# Editing an antibody against an acidic face of an HMA domain

A surface crowded with carboxylates poses a chemical problem: charged groups are comfortable in water, and a binder that covers them must replace the interactions they lose. Here an antibody Fv faced such a site on an HMA domain-containing protein from Gammaproteobacteria. The site lay mainly on two helices, one chemically mixed and the other strongly acidic.

Target: MAKVHLQLSGLTCGGCVNKVTQALMEVEGVESVEVSQTAADIEGSASLEDLIDAVEDAGYEAEKA

Starting antibody: VH: EVQLQQSGTVLARPGASVKMSCEASGYSSIRIRMHWVKQRPGQGLEWIGAISLHRGRTSYIQKFKGKAKLTAVTSTTSVYMELSSLTNEDSAVYYCTLSPAGEPMLYWGQGTLVTVSA VL: EIVLTQSPVTLSVTPGDSVSLSCRASRDVLNFVHWFQQTSHESPRLLIKYASESVSGIPSRFSGSGSGTDFTLSINSVETEDFGMYFCQQALHRLRTFGGGTKLEIK

Structure prediction before any mutation:
Amino acid sequence: MAKVHLQLSGLTCGGCVNKVTQALMEVEGVESVEVSQTAADIEGSASLEDLIDAVEDAGYEAEKA
Amino acid sequence: EVQLQQSGTVLARPGASVKMSCEASGYSSIRIRMHWVKQRPGQGLEWIGAISLHRGRTSYIQKFKGKAKLTAVTSTTSVYMELSSLTNEDSAVYYCTLSPAGEPMLYWGQGTLVTVSA
Amino acid sequence: EIVLTQSPVTLSVTPGDSVSLSCRASRDVLNFVHWFQQTSHESPRLLIKYASESVSGIPSRFSGSGSGTDFTLSINSVETEDFGMYFCQQALHRLRTFGGGTKLEIK
């Protein structure tokens, strides 16, 4: 299982962590995530590109930490 | 006002295939997933699968792999579901439902009734 | 796969009663449970998201609670339009599952 660290931006609301968590968990290959207002830790086989795409699709920004 | 319009009632024979449609209007983003849900008469809701409009990625519950096929046309915000090798067990109402990215199933279509009879 | 068990299967009440509907998950789903209502001959509609968050346009008599594996939908002072089916759904796993439903019916 690979681990990915992302730096997050744009999470300014109380429900934003839920939205990002759900978006990341929807990516094929993701086994677990832990999300805060500023970062996400993802375990699984999903590619970095797919994970960043998922966060951006939810309306936020992500980059590899 | 967001609306999901589904195609009309289907009468089919066992072994045939059917393709049904769901078109979303009043929603301005392609960052959505369209889900399909089966409900047999007097029964509960059964999730079939979903398609991401802008990525084209599909997911299916195991029972429906090879049975259902989802496709999308982003320009019209339309999704199609094809059911193959129909049997009496496929007789049901099929709902499409829209979830914006990171959100639950907010908007539901009116359902498409499929009746499979010999 | 994550199994959701709803109880009771049927709940008979008089308008004005307050009720609670249970949903139990076979494993931890955090707060990723949504509740849907389906009245006769209509499409389902979302009532409560993320276990306890309100949804625009839903009467305030509907509320949700719980986390982990045990979730509750509460209806304070049931109205005649509330009779129908209630489904919980887990949304932690990308392959969604629904509970079997609770039928709320008039006594």
């Amino acid at each position: 299982m690979a681990k990915v660290h992302l730096q997050l931006s744009g999470l300014t609301c109380g429900g934003c962590v839920n939205k990002v968590t759900q978006a990341l968990m929807e990516v094929e290959g993701v086994e677990s995530v832990e999300v805060s207002q500023t970062a996400a830790d993802i375990e699984g086989s999903a590619s970095l590109e797919d994970l960043i795409d998922a966060v951006e699709d939810a309306g936020y920004e992500a980059e590899k930490a | 006002e967001v609306q999901l319009q589904q195609s009309g009632t289907v009468l089919a024979r066992p072994g045939a295939s059917v393709k049904m449609s769901c078109e979303a209007s009043g929603y301005s983003s392609i960052r959505i997933r369209m889900h399909w849900v089966k409900q047999r008469p007097g029964q509960g809701l059964e999730w079939i699968g979903a398609i991401s409009l802008h990525r084209g990625r599909t997911s299916y519950i195991q029972k429906f792999k090879g049975k259902a096929k989802l496709t999308a046309v982003t320009s019209t915000t339309s999704v199609y579901m094809e059911l193959s090798s129909l049997t009496n067990e496929d007789s049901a109402v099929y709902y499409c439902t829209l979830s914006p990215a990171g959100e639950p199933m907010l908007y539901w279509g009116q359902g498409t009734l499929v009746t499979v009879s010999a | 796969e994550i199994v959701l068990t709803q109880s009771p299967v049927t709940l008979s009440v008089t308008p004005g009663d307050s009720v609670s509907l249970s949903c139990r998950a076979s494993r931890d789903v955090l707060n990723f449970v949504h509740w849907f209502q389906q009245t006769s001959h209509e499409s389902p509609r979302l009532l409560i998201k993320y276990a306890s968050e309100s949804v625009s346009g839903i009467p305030s008599r509907f509320s949700g609670s719980g986390s982990g594996t045990d979730f509750t939908l509460s209806i304070n002072s049931v109205e005649t339009e509330d009779f129908g089916m209630y489904f919980c759904q887990q949304a932690l796993h990308r392959l969604r599952t629904f509970g079997g439903g609770t039928k709320l019916e008039i006594k």

Structures and the effects of edits were all inferred from computed models of the interface, not measured. H: and L: mark the antibody's heavy and light chains, each numbered sequentially; unprefixed residues belong to the target. At each step a script edited the template, the best design so far.

## Step 1: H:Arg33→Lys, H:Arg57→Met, L:Asn31→Glu, L:Glu53→Leu

The two arginines formed salt bridges with Glu26 and Asp50, respectively. L:Asn31 grazed Asn18, and L:Glu53 hydrogen-bonded to it.

The variant scored below the template and had no reliable pose. Replacing two polar partners with hydrophobic side chains may have contributed.

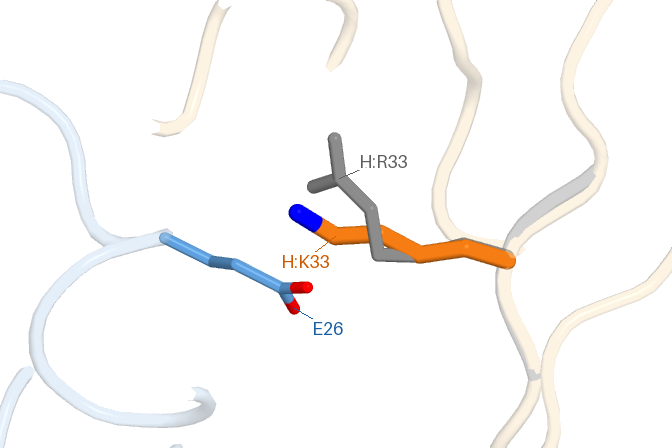
H:Arg33→Lys near Glu26, with the variant overlaid on the earlier pose (old side chain gray, new orange, target residues blue). Only one of the repeated predictions is pictured each time, with dashes for its possible hydrogen bonds; the description keeps to bonds found in a majority of the models.

## Step 2: H:Arg55→Lys, H:Arg57→His, H:Ala101→Gln, L:Phe32→Trp

In CDR-H2, H:Arg55 paired with Asp53 and Asp57, and H:Arg57 with Asp50. H:Ala101 rested on Asp57 and Ala58, and L:Phe32 on Thr21 and Gln22.

The ranking barely moved, so the template stayed. The antibody docked differently, however: H:Lys55 paired with Glu56, H:His57 hydrogen-bonded to Asp53, H:Gln101 reached Glu61, and L:Trp32 lay against Lys19 and Ala58. With so many acids available, the loops apparently found substitute partners.

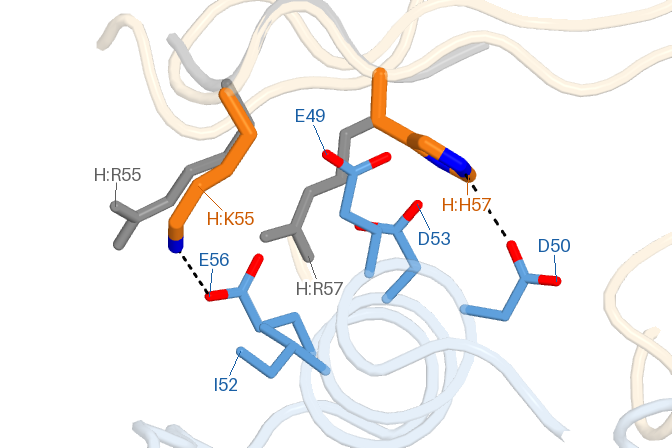
H:Arg55→Lys and H:Arg57→His near Glu49, Asp50, Asp53 and Glu56, with the old binder overlaid on the new pose.

## Step 3: H:His54→Arg

This CDR-H2 histidine hydrogen-bonded to Asp57.

Its replacement scored level with the template and was not kept. Arginine packed against Asp57 and formed a salt bridge, perhaps adding little because H:Arg55 already paired with that acid.

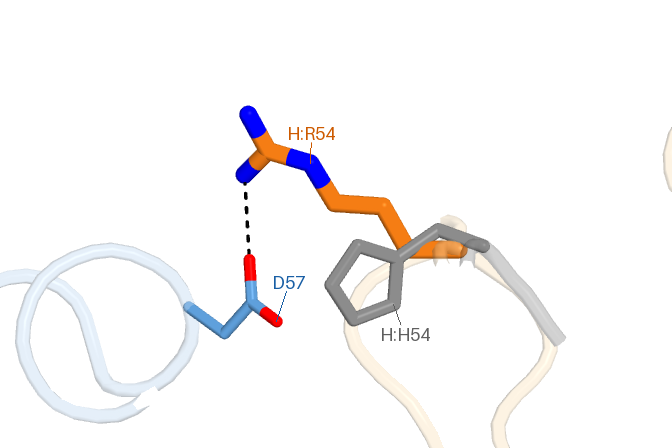
H:His54→Arg beside Asp57.

## Step 4: H:Ala101→Leu, H:Gly102→Gln, L:Asn31→Gln, L:Phe32→His

In CDR-H3, H:Ala101 touched Asp57 and Ala58, while H:Gly102 skimmed Lys19 and Gln22. In CDR-L1, L:Asn31 brushed Asn18 and L:Phe32 covered Thr21 and Gln22.

This combination ranked worse, with no dependable placement. Larger side chains may have crowded CDR-H3, though no edit was isolated.

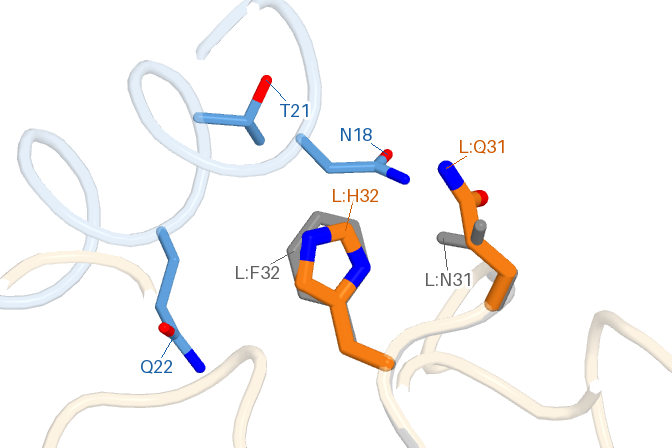
L:Phe32→His and L:Asn31→Gln near Asn18, Thr21 and Gln22, overlaid on the earlier pose.

## Step 5: H:Ser29→Asp, L:Leu92→Phe, L:Arg94→Ser, L:Arg96→Tyr

H:Ser29 had no lasting target contact. In CDR-L3, L:Leu92 lay against Met25, L:Arg94 against Glu26 and Glu28, and L:Arg96 formed a salt bridge with Glu26.

The variant ranked about the same and was set aside. H:Asp29 found no partner, L:Phe92 still met Met25, L:Ser94 touched Glu26, and L:Tyr96 hydrogen-bonded to it. A neutral donor seemed adequate there, perhaps because H:Arg33 still offered a charge.

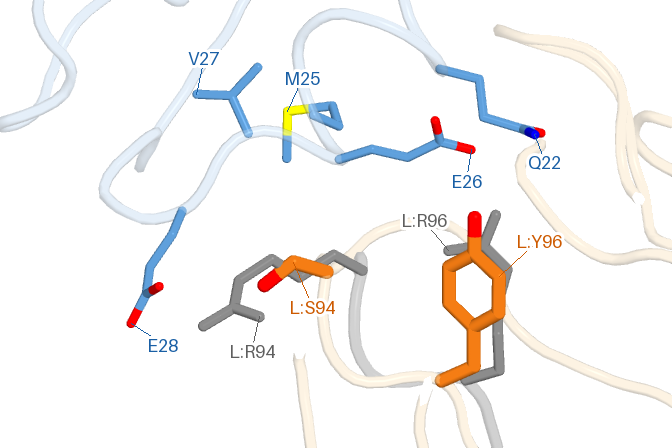
L:Arg94→Ser and L:Arg96→Tyr near Met25, Glu26 and Glu28.

## Step 6: H:Ile30→Leu, H:His54→Arg, L:Leu92→Phe, L:Arg96→Tyr

H:Ile30, in CDR-H1, made no steady contact. The other three residues met Asp57, Met25 and Glu26, respectively.

Together these edits scored above the template and were carried forward. H:Arg54 paired with Asp57, L:Phe92 covered Met25, and L:Tyr96 hydrogen-bonded to Glu26, while H:Leu30 stayed clear. Those three contacts had appeared before without benefit, so they do not explain the gain by themselves.

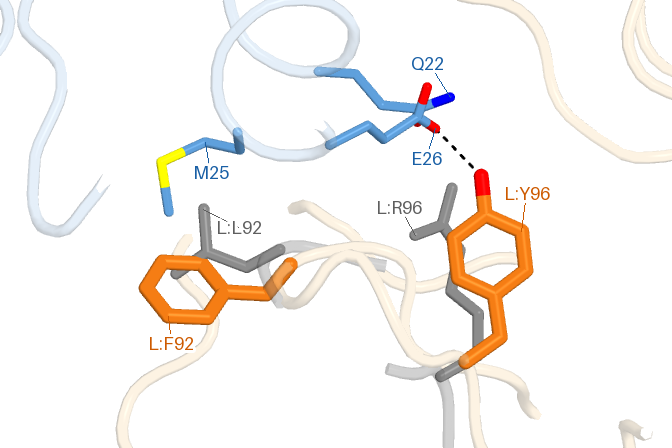
L:Arg96→Tyr and L:Leu92→Phe beside Gln22, Met25 and Glu26.

## Step 7: L:Leu30→Arg

This CDR-L1 leucine had no consistent contact with the target.

The edit ranked far better and became the new template. Arginine formed a salt bridge with Glu34, on a strand beside the helices. Other contacts shifted, and salt bridges from H:Arg55 to Asp57 and H:Arg57 to Asp50 were lost. The likely benefit was a long cationic side chain engaging a fresh acid at the site's edge.

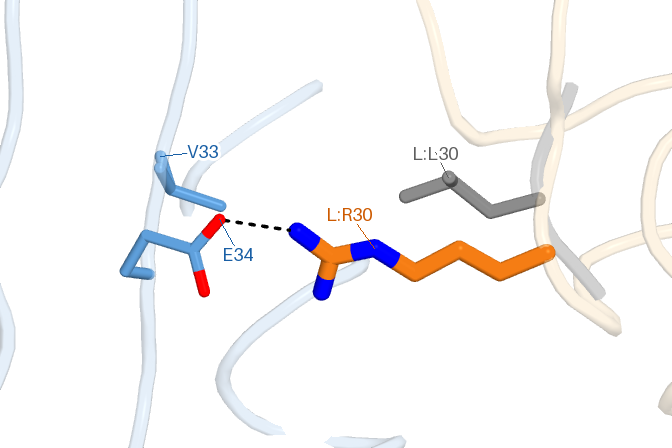
L:Leu30→Arg beside Val33 and Glu34.

## Step 8: L:His93→Tyr

The CDR-L3 histidine only brushed Met25.

Tyrosine scored below the template and made no steady target contact. H:Arg57 lost packing while polar contacts appeared elsewhere, leaving no clear explanation for the decline.

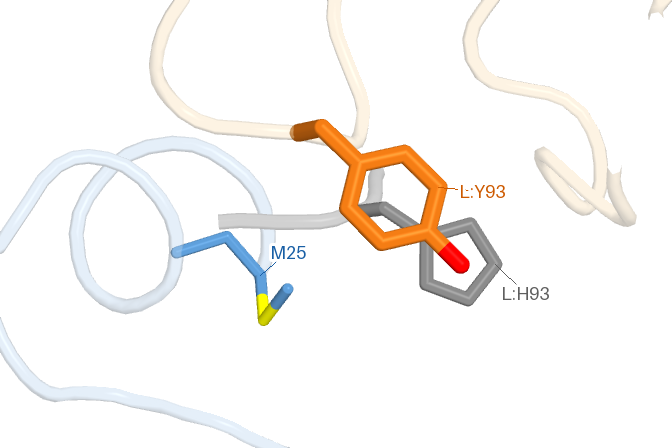
L:His93→Tyr near Met25.

## Step 9: H:Arg57→Lys, L:Phe32→Tyr, L:Ala91→Tyr, L:Tyr96→His

H:Arg57 now paired with Asp53 and Asp57. L:Phe32 covered Asn18, Thr21 and Gln22, L:Ala91 touched Gln22, and L:Tyr96 hydrogen-bonded to Glu26.

The result ranked far worse. H:Lys57 paired only with Asp50, and L:His96 touched Glu26 without the hydrogen bond. L:Tyr32 bonded to Thr21 but left Gln22, where L:Tyr91 packed. Extra bulk around Gln22 and lost polar contacts were both plausible causes.

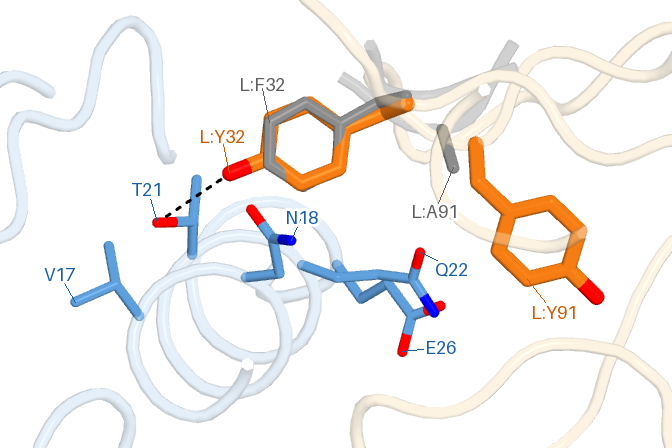
L:Phe32→Tyr and L:Ala91→Tyr near Asn18, Thr21, Gln22 and Glu26.

## Step 10: H:Ala101→Val

In the template, this CDR-H3 alanine rested against Asp57.

Valine left the ranking essentially unchanged and was not adopted. It also reached Ala58, but several heavy-chain arginines lost packing, possibly offsetting the added hydrophobic contact.

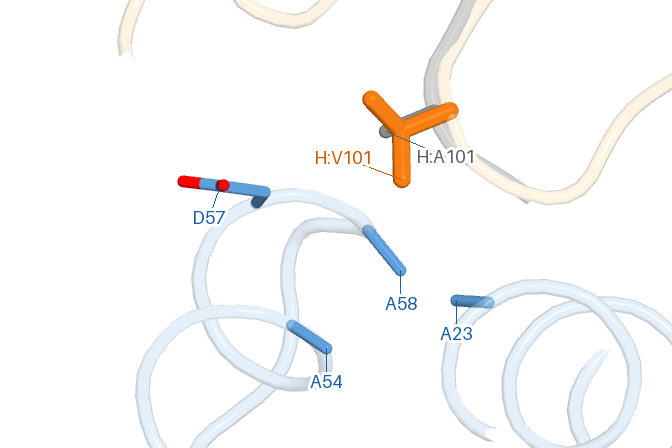
H:Ala101→Val near Ala23, Ala54, Asp57 and Ala58.

## Step 11: H:His35→Val, H:Pro104→Arg, L:Tyr50→Phe, L:Phe92→Tyr

H:His35 grazed Glu26, and H:Pro104 grazed Gln22. L:Tyr50, in CDR-L2, lay on Asn18, and L:Phe92 on Thr21.

This set scored far below the template. H:Arg104 gained a salt bridge with Glu26, L:Phe50 touched Asn18 and Gln22, L:Tyr92 met Met25, and H:Val35 had no partner. Meanwhile H:Ala101 and H:Glu103 lost packing on Asp57 and Lys19, suggesting that removing the rigid proline may have unsettled CDR-H3.

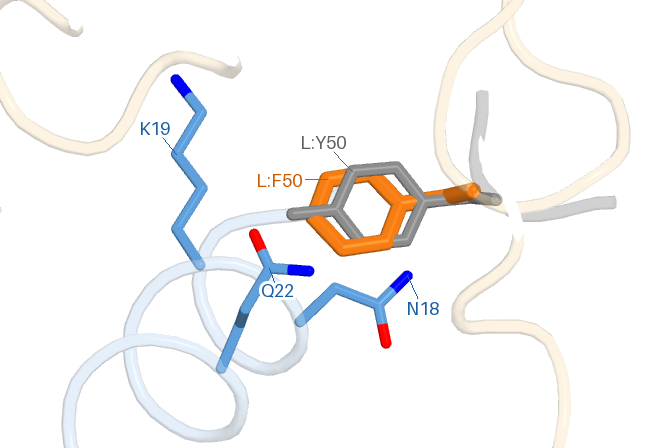
L:Tyr50→Phe near Asn18, Lys19 and Gln22.

## Step 12: H:Arg54→His, H:Ala101→Val, L:His93→Tyr, L:Arg94→Lys

H:Arg54 now paired with Asp53, Glu56 and Asp57. H:Ala101 touched Asp57, L:His93 skimmed Met25, and L:Arg94 paired with Glu31.

The variant ranked worse. H:His54 kept just a hydrogen bond to Asp57, H:Val101 added Ala58, and L:Lys94 paired with Glu28. L:Tyr93 again found no partner; having lowered the ranking alone, it may have done so here too.

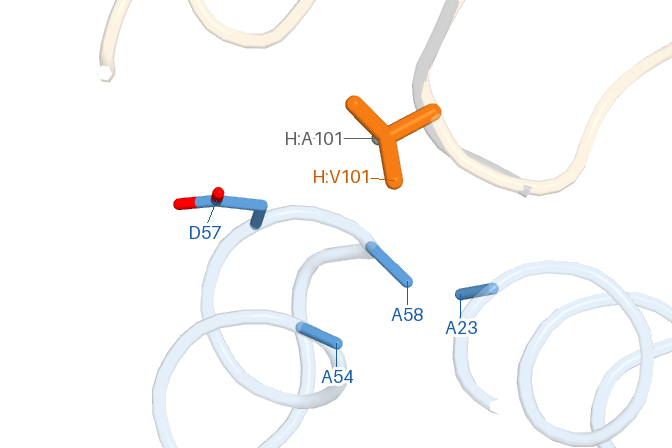
H:Ala101→Val beside Ala23, Ala54, Asp57 and Ala58.

## Step 13: H:Arg54→Leu, H:Ala101→Gly, H:Gly102→Ile, L:Tyr96→Gly

H:Arg54 engaged the acidic helix, H:Ala101 touched Asp57, and L:Tyr96 bonded to Glu26. H:Gly102 lay close to Lys19, Gln22 and Ala23.

These edits ranked far worse, and no trustworthy pose emerged. Two acid partners had been removed, and isoleucine may not have fitted the glycine's space.

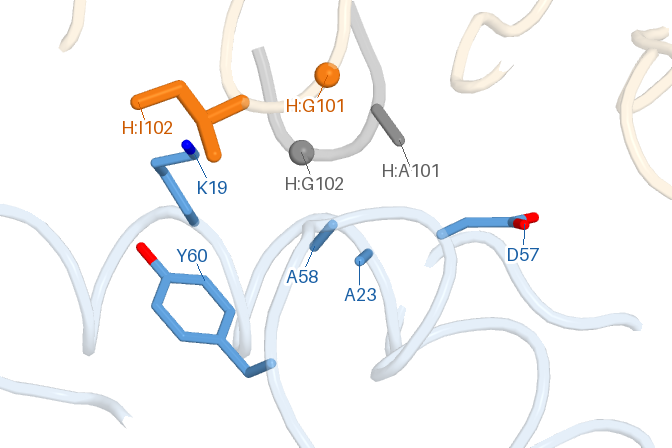
H:Gly102→Ile and H:Ala101→Gly near Lys19, Ala23, Asp57 and Ala58, overlaid on the earlier pose.

## Step 14: H:Gly102→Asn, H:Pro104→Gly, L:Phe32→Asp, L:Tyr50→Arg

H:Gly102 and H:Pro104 both brushed Gln22. L:Phe32 spanned Asn18, Thr21 and Gln22, while L:Tyr50 rested on Asn18.

The variant fell far below the template, with its placement uncertain. Plausibly, the edits disturbed the shape of CDR-H3 while replacing aromatic packing with charges against uncharged residues.

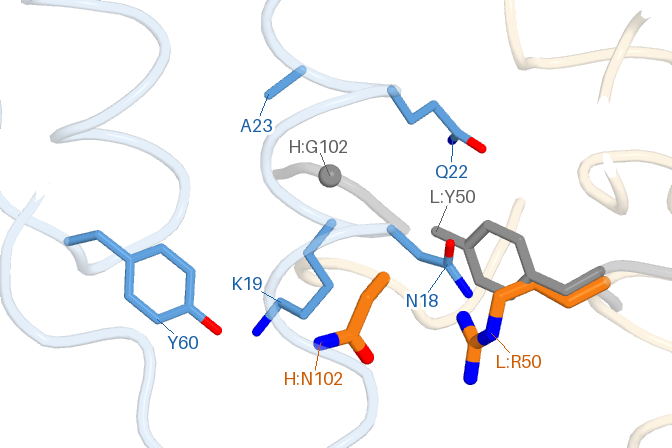
H:Gly102→Asn and L:Tyr50→Arg near Asn18, Lys19, Gln22 and Ala23, overlaid on the earlier pose.

## Step 15: H:Arg33→Phe, H:Ser52→His, H:Ser99→Ala, H:Ala101→Val

H:Arg33, in CDR-H1, formed a salt bridge with Glu26. H:Ser52 barely reached Asp53 and Asp57, H:Ser99 had no steady contact, and H:Ala101 touched Asp57.

The combination ranked better and became the template. H:Phe33 packed against Glu26, which gained a hydrogen bond from the H:Gly102 backbone. H:His52 bonded to Asp57, H:Val101 covered Ala23, Asp57 and Ala58, and H:Ala99 remained without a contact. Closer fit may have outweighed the lost salt bridge, although valine alone had not helped.

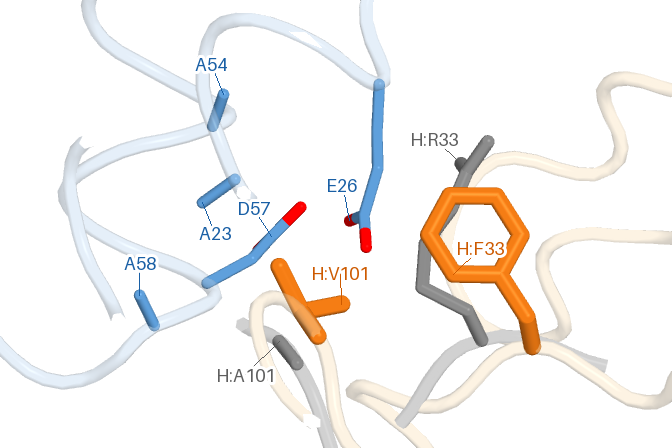
H:Ala101→Val and H:Arg33→Phe near Ala23, Glu26, Asp57 and Ala58.

## Step 16: H:Arg31→His, H:His52→Arg, L:Asn31→Thr, L:Phe32→Tyr

H:Arg31 paired with Asp57 and bonded to the Glu56 backbone. H:His52 hydrogen-bonded to Asp57 and L:Asn31 to Asn18, while L:Phe32 covered Asn18, Thr21 and Gln22.

This variant scored far below the template. H:His31 and H:Arg52 both engaged Asp57, but the backbone bond vanished, as did the H:Arg55 salt bridge to Asp57. L:Thr31 barely reached Asn18, and L:Tyr32 bonded to Asn18 and Thr21 but again left Gln22. The new polar contacts apparently did not repay these losses.

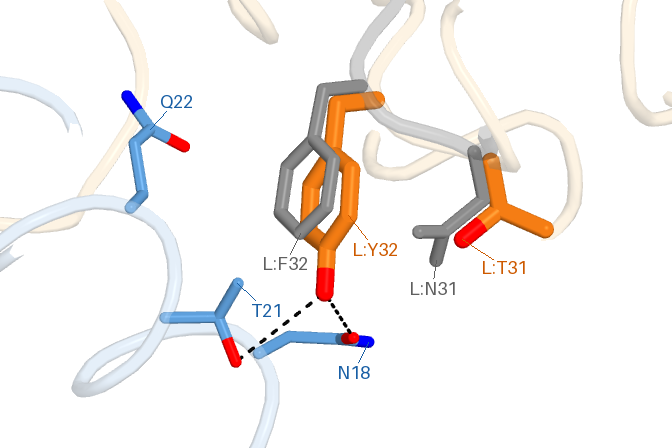
L:Phe32→Tyr and L:Asn31→Thr near Asn18, Thr21 and Gln22.

## What this target asks of a binder

The best design came from step 15 and also carried the edits of steps 6 and 7. It ranked far better than the start, with a confidently predicted interface.

Final antibody: VH: EVQLQQSGTVLARPGASVKMSCEASGYSSLRIFMHWVKQRPGQGLEWIGAIHLRRGRTSYIQKFKGKAKLTAVTSTTSVYMELSSLTNEDSAVYYCTLAPVGEPMLYWGQGTLVTVSA VL: EIVLTQSPVTLSVTPGDSVSLSCRASRDVRNFVHWFQQTSHESPRLLIKYASESVSGIPSRFSGSGSGTDFTLSINSVETEDFGMYFCQQAFHRLYTFGGGTKLEIK

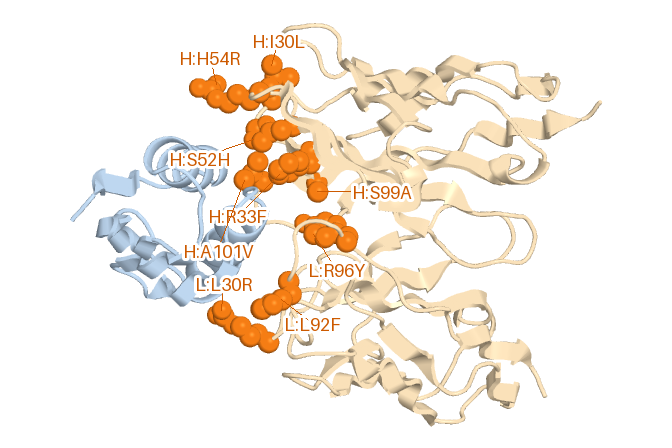
The final complex, with the target pale blue, the binder pale orange and side chains that differ from the start as orange spheres.

The predictions favored cations and hydrogen-bond donors along the acidic helix: H:Arg31, H:His52, H:Arg54 and H:Arg55 converged on Asp57, with H:Arg55 also pairing with Asp53. The clearest single gain came from L:Arg30, which reached Glu34 and ultimately the Val33 backbone. Glu26 accepted neutral partners, namely L:Tyr96, H:Phe33 and the H:Gly102 backbone, while L:Arg94 paired with Glu28.

Around Asn18, Thr21, Gln22 and Met25, the models favored aromatic packing from L:Phe32, L:Tyr50 and L:Phe92, edged by hydrogen bonds from L:Asn31, L:His34 and L:Glu53. In CDR-H3, compact H:Val101 covered Ala23 and Ala58, and H:Glu103 paired with Lys19.

The predictions argued against tyrosine at L:93. Every variant that replaced H:Gly102 or H:Pro104, or put tyrosine at L:32, also ranked worse, though always alongside other edits. Overall, they favored preserving the shape of CDR-H3 and reaching an unpaired acid over simply adding charge where partners were already present.